A tryptophan on a loop marked this site on the damage-inducible protein DinB from Cytophagales. Near it lay a stretch of leucines, a cluster of histidines and several charged side chains. The starting binder was a helical minibinder of 64 residues.

Target sequence (possibly a single domain): MEKLFEFNFELNNTFCDFTVRNSCYDNKIRLLLSHIINAQEIWISRIQNEKASLEIWEELSPGSLKEYNEIHLKKFIDIISSRDHDEIISYNSLSGKSYTTSVRDILTHVAFHGIHHRAQVAQLLSEKSIKPPPSDYIYYIRESKTN

Starting binder: GLSPEQQIDASVAAWKNGQKELALDILRDMKDKGLLTDKITNRFFHKLDEDEYELVSKFMVISR

This is the structural model for those sequences.
């Protein structure tokens, strides 16, 4: 699971840097990439029973996005190594409904959530005739073994 | 008539109330009239809850 979160971290940074470099870190792309980070903050805060520092659709500068992403990787790695993955977290949704979810399912959701929204960004890049960064997990795994 | 801001707010409210096809019809009508500007897009996203995967996906298709 740590390698999955290292992948998530690297791809968030790659998409941020790529979209800045291509002058398209704006509008829907900025909103979607920021949302990945905002959601990570909220889920970490739910696991740790703390107040989140970000709102769910808050727009982040590239610098802030990368700064939070790094903080989040460290916290996720700590959660993965130190928490019981079968522990049940009680939390409220932003609309106020009550839920309980295991740490395992929360972590799994965070990883899929990141992949989902990066895929939407890749689609937006393709609509602009910009080839998206490679983002398949299997390519990341192959590169970590050969590079 | 309703302003573009009021129309986008009505779409999100309809979605939250379970009137999914009404919400999408409002978005399609706004797209057809050229009303899904960057400002209105920002307003749309800022009104969403975290569990709005389906609405975001449909907005992305409609707003192409």

Nothing was measured in a lab: every structure and every outcome was computed. Each round made one change to the running best, and the change was carried forward only if it improved predicted binding.

At the start, the binder's F45, L48 and V56 gathered around that tryptophan, the target's W57. Binder M60 lay against the target's K28, L32 and L124, and binder Y53 against its H113 and H117.

## Round 1: L48I

L48I yielded a binder predicted to grip the target less firmly than the running best. In the binder's loop between helices 3 and 4, L48 had rested on the target's W57, but the variant could not be placed with confidence. Isoleucine branches closer to the backbone, which may have spoiled the fit.

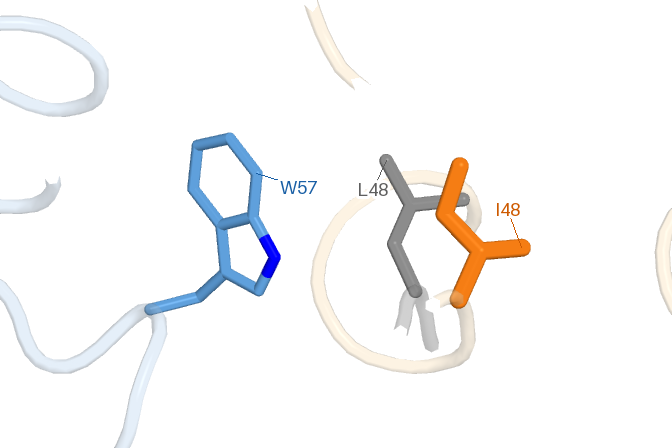
L48I laid onto the earlier design's pose near target W57, with the old side chain gray, the new one orange and target residues blue. In every panel, a dashed line is a polar contact in that particular model; only those that persist from model to model count as bonds in the text.

## Round 2: E50D

With E50D, predicted affinity stayed about level. The shorter acid, in the same loop, kept the salt bridge to the target's R46 and the contact with I56, and also touched L94. Binder Y53 picked up a hydrogen bond to target H116. Keeping the charge seemed sufficient here, and E50 stayed.

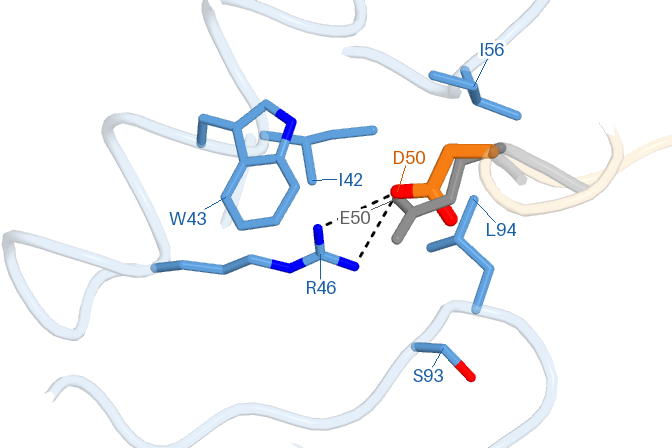
E50D with target R46, I56 and L94.

## Round 3: E50R

Looked at E50R next. Predicted call: reduced binding. No reliable pose emerged. The change put a positive charge where glutamate had paired with the target's R46, so repulsion was a likely cause.

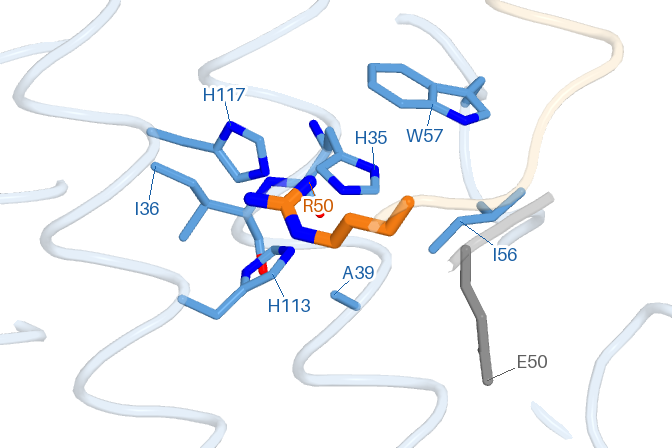
E50R laid onto the earlier design's pose, near target H35, I56, W57, H113 and H117.

## Round 4: F45Y

F45Y gave a weaker modelled grip than the running best. On binder helix 3, F45 had nestled against the target's L31 and W57; with tyrosine, the binder's placement became uncertain. The added hydroxyl may have lacked room or a polar partner on this greasy surface.

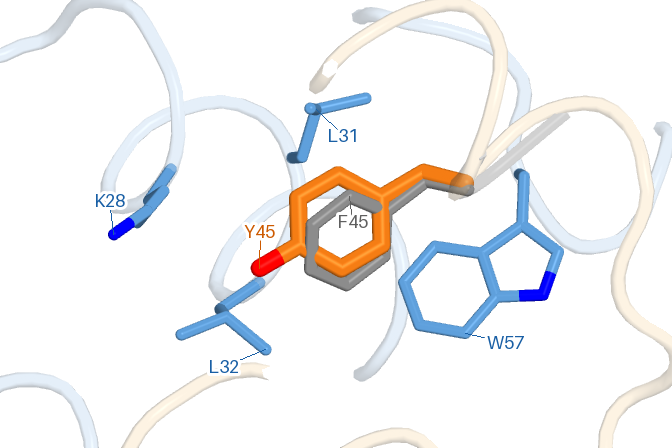
F45Y laid onto the earlier design's pose, with target K28, L31, L32 and W57.

## Round 5: N42T

With N42T, affinity was predicted to increase, and the variant became the running best. On helix 3, asparagine had only grazed the target's R30, L31 and E59, and threonine likewise grazed N27, L31 and E59. Nearby, binder D38 gained a backbone hydrogen bond to target N27, binder T41 met N27, and binder H46 met target W57. The benefit may have come from a better seated helix.

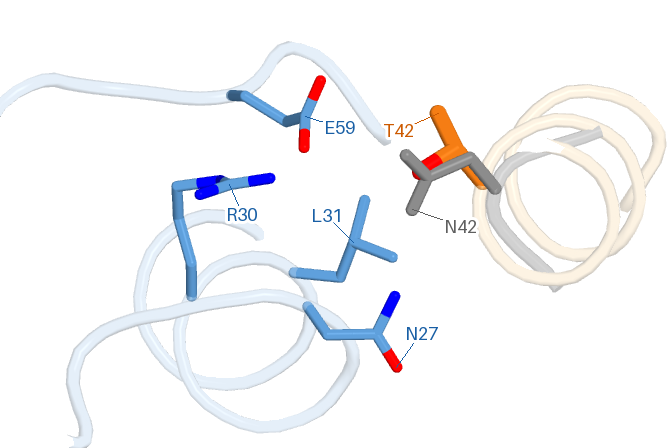
N42T with target N27, R30, L31 and E59.

## Round 6: F59G

Looked at F59G. Predicted call: greatly reduced binding, with no dependable pose. F59, on binder helix 4, had only brushed the target's K28, too little to explain the loss. The ring may have supported the binder's own fold, and glycine also tends to destabilize helices.

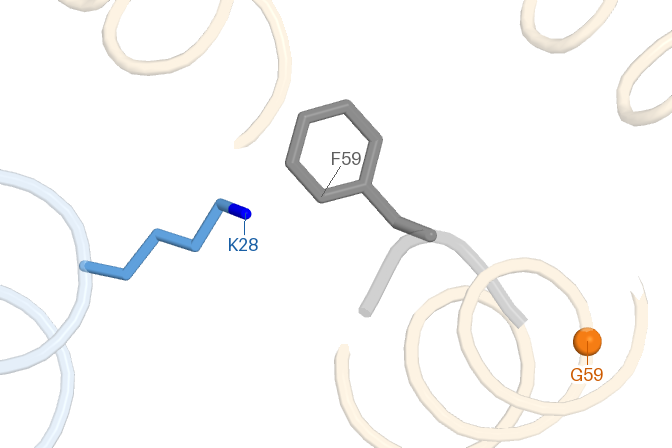
F59G laid onto the earlier design's pose, near target K28.

## Round 7: F45L

F45L yielded a binder predicted to hold on far less firmly. Leucine kept the position hydrophobic, yet no trustworthy pose replaced the one with F45 on the target's L31 and W57. Together with tyrosine, this suggested a need for a flat, wholly nonpolar ring.

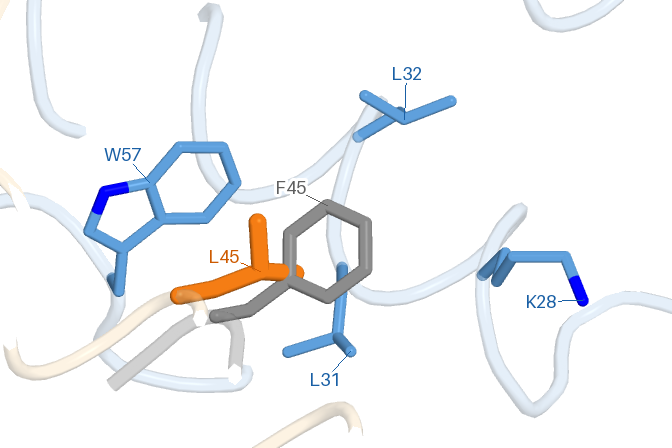
F45L with target K28, L31, L32 and W57.

## Round 8: S57D

With S57D, predicted affinity rose sharply, making this the running best. Serine, on binder helix 4, had hydrogen-bonded to the target's Q120; aspartate kept that bond and reached H116 too. A carboxylate can accept hydrogen bonds on both oxygens, which probably suited these neighbors. The gain came although binder T41 lost its contact with target N27, E50 with target I56, and Y53 with target H113.

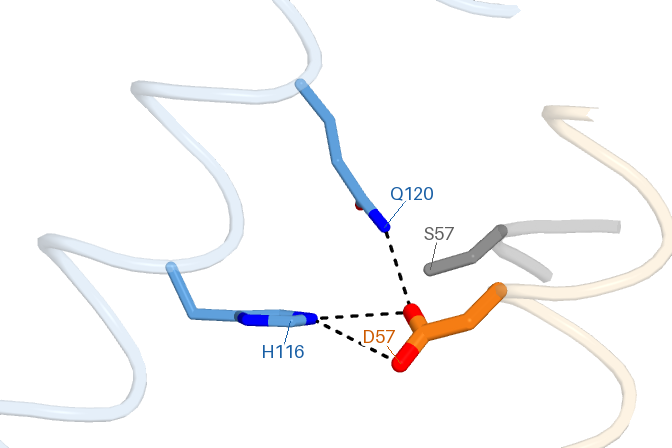
S57D with target H116 and Q120.

## Round 9: E50D

Looked at E50D again, now with T42 and D57 in place. Predicted call: reduced binding. Both acids paired with the target's R46, lay against S93 and L94, and hydrogen-bonded to the L94 backbone. Aspartate even added a contact with target I56, so the contacts did not explain the decline.

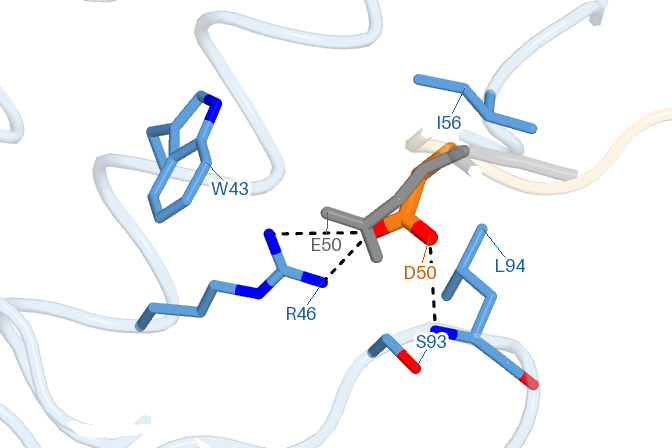
E50D with target R46, I56, S93 and L94.

## Round 10: H46A

H46A produced a much weaker predicted grip than the running best. On binder helix 3, H46 had been in only light contact with the target's L31, W57 and E59, and alanine made no lasting contact. The loss was larger than those contacts suggested; perhaps histidine sheltered the edge of the hydrophobic patch.

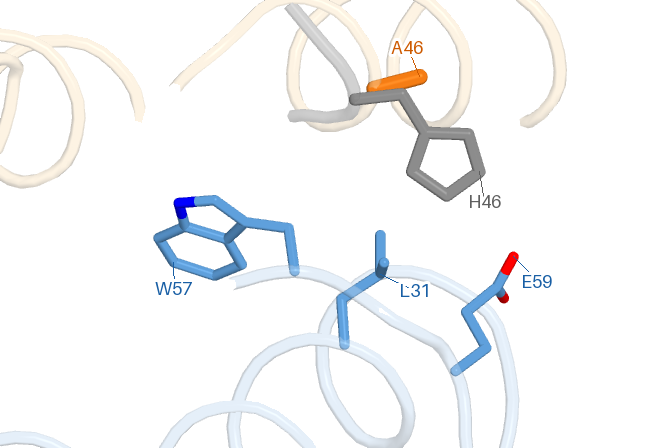
H46A with target L31, W57 and E59.

## Round 11: Y53E

With Y53E, affinity was expected to increase, and the change was carried forward. By now the tyrosine on helix 4 had no stable hold on the target. Glutamate hydrogen-bonded to the target's H35, H113 and H117, while binder M60 gained a contact with target Q120. The histidines could donate hydrogen bonds, and a flexible acid apparently reached them well.

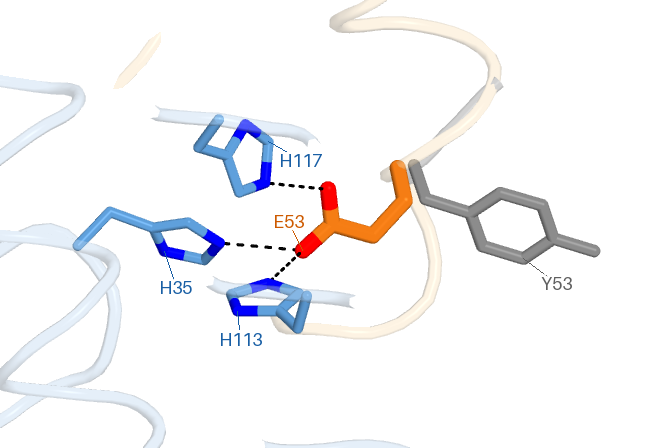
Y53E with target H35, H113 and H117.

## Round 12: E53W

Looked at E53W. Predicted call: reduced binding. Tryptophan lay against the target's H109, H113 and H116 but gave up glutamate's hydrogen bonds to H35, H113 and H117. As with tyrosine, aromatic bulk seemed worth less here than a well placed acid.

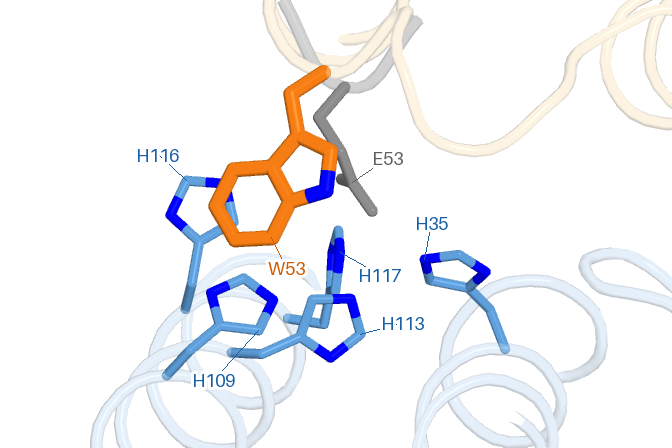
E53W with target H35, H109, H113, H116 and H117.

## Round 13: M60K

M60K yielded a binder predicted to grip far less firmly, and its position on the target was uncertain. On helix 4, methionine had fitted among the target's K28, L32, Q120 and L124. Lysine probably brought a charge too close to the leucines, and may also have been repelled by K28.

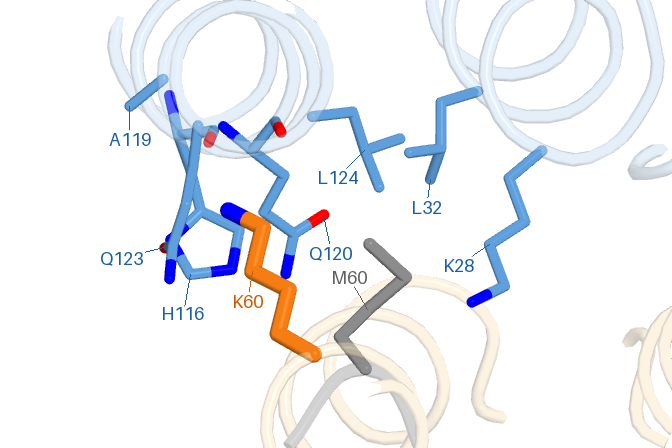
M60K laid onto the earlier design's pose, with target K28, L32, Q120 and L124.

## Round 14: D38N

With D38N, computed affinity stayed roughly where it was. Both side chains, on binder helix 3, touched the target's N27, and the asparagine variant added a backbone hydrogen bond to it. The charge seemed dispensable here, but with no clear gain D38 remained.

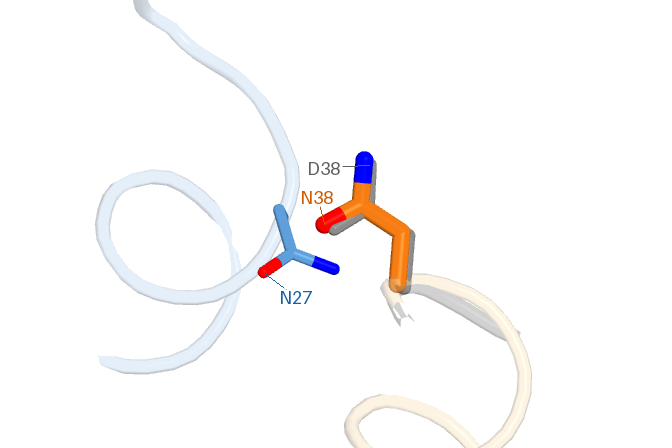
D38N with target N27.

## Round 15: E50D

Looked at E50D once more, now alongside E53. Predicted call: little effect on binding. The links to the target's R46, S93 and L94 all survived, while binder D49 gained a contact with L94 and binder D51 a hydrogen bond to S93. Aspartate had matched or trailed glutamate depending on the background, so E50 stayed.

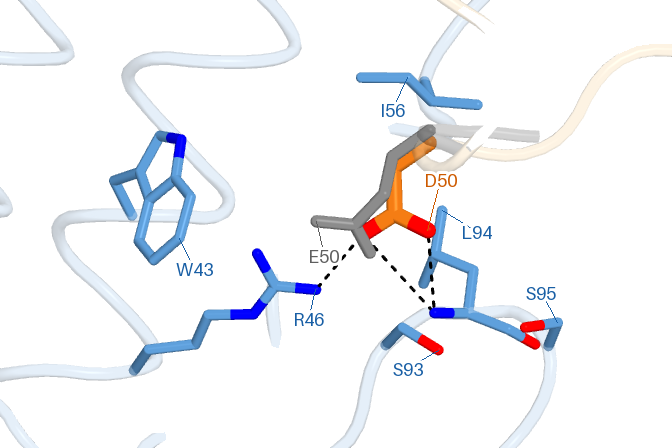
E50D with target R46, S93, L94 and S95.

## Round 16: E50A

E50A gave a far looser modelled grip than the running best. Alanine lost the salt bridge to the target's R46 and the hydrogen bond to the L94 backbone, and merely skimmed I56 and L94. A new contact between binder D49 and target L94 did not compensate. With the arginine and aspartate results, this pointed to a need for negative charge.

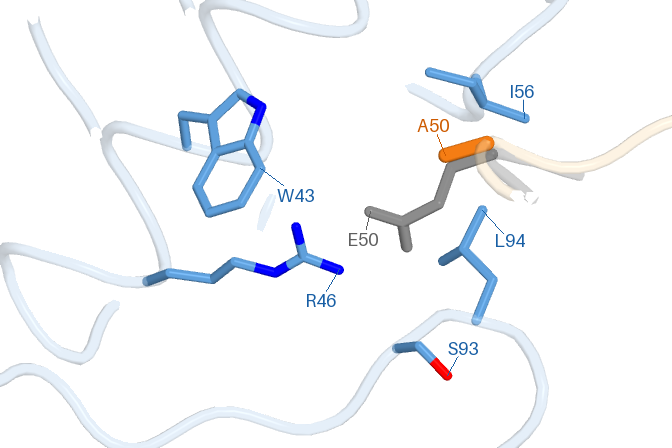
E50A with target R46, I56, S93 and L94.

## Round 17: A13S

With A13S, predicted affinity stayed about the same, and the change was not kept. The position lay on binder helix 1, away from the interface, and neither side chain had any persistent contact with the target.

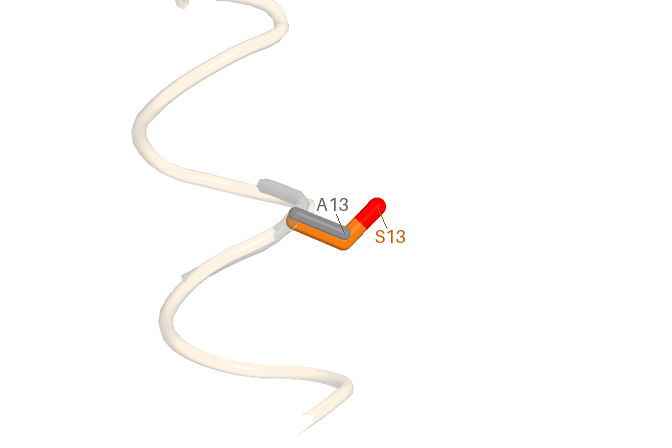
A13S, with no target residue close enough to be drawn.

## Round 18: M60E

Looked at M60E. Predicted call: greatly reduced binding. Glutamate formed a salt bridge with the target's K28 but lost methionine's contacts with L32, Q120 and L124. Added contacts from binder F45 to target K28 and binder R64 to target E127 did not offset this. Either charge had now fared badly, suggesting that nonpolar packing mattered most here.

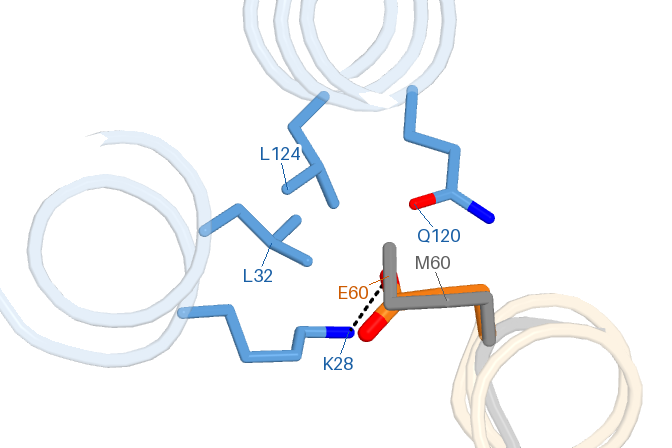
M60E with target K28, L32, Q120 and L124.

## Round 19: E53D

E53D yielded a binder predicted to grip less firmly than the running best. Aspartate kept the charge but only just reached the target's H35, H113 and H117, where glutamate had made hydrogen bonds. Being one carbon shorter probably left it out of range.

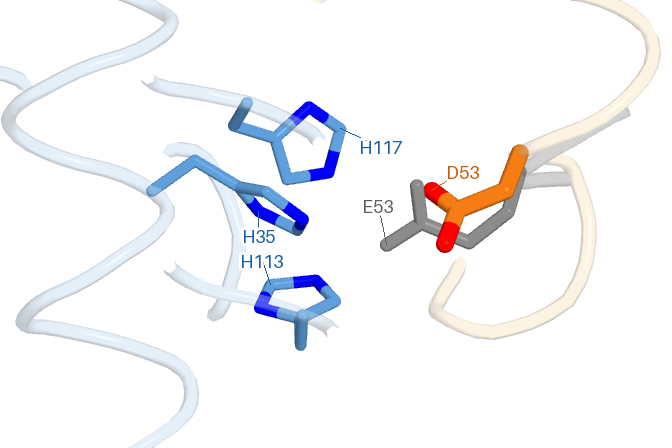
E53D with target H35, H113 and H117.

## What the predictions favored

The best design overall carried N42T, S57D and Y53E. It was predicted to bind far better than the start, with a confidently modelled interface.

Final binder: GLSPEQQIDASVAAWKNGQKELALDILRDMKDKGLLTDKITTRFFHKLDEDEEELVDKFMVISR

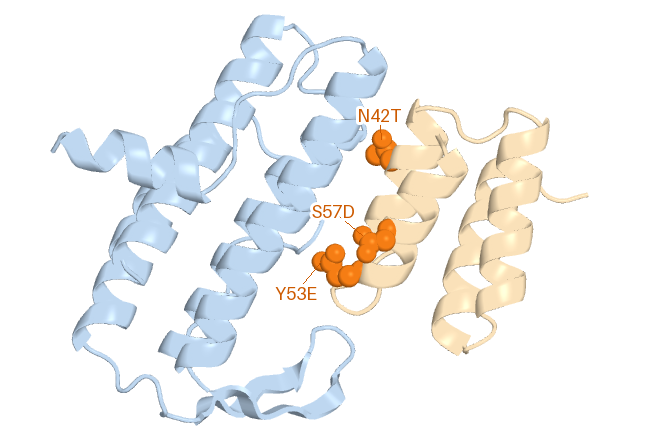
The final complex, with the target pale blue, the binder pale orange and the side chains that differ from the start as orange spheres.

The predictions favored closely fitted nonpolar side chains on the target's hydrophobic patch: phenylalanine at binder position 45 against target L31 and W57, leucine at 48 against W57, and methionine at 60 against L32 and L124. They counted against even similar replacements at 45 and 48, and against either charge at 60.

On the polar side they favored acids of suitable length. Binder position 50 needed one for target R46, with glutamate the steadier choice and alanine or arginine to be avoided. Position 53 did best with glutamate for target H35, H113 and H117, ahead of aspartate or the aromatics tried. Position 57 did much better with aspartate than serine, facing target H116 and Q120.

The predictions also favored threonine at binder position 42, and keeping H46, which hydrogen-bonded to target E59 in the final model, and F59. Trimming either of those was costly despite their light contacts at the time. Binder positions 13 and 38 tolerated the mild changes tried, while V56, S63 and R64 touched the target but went untested.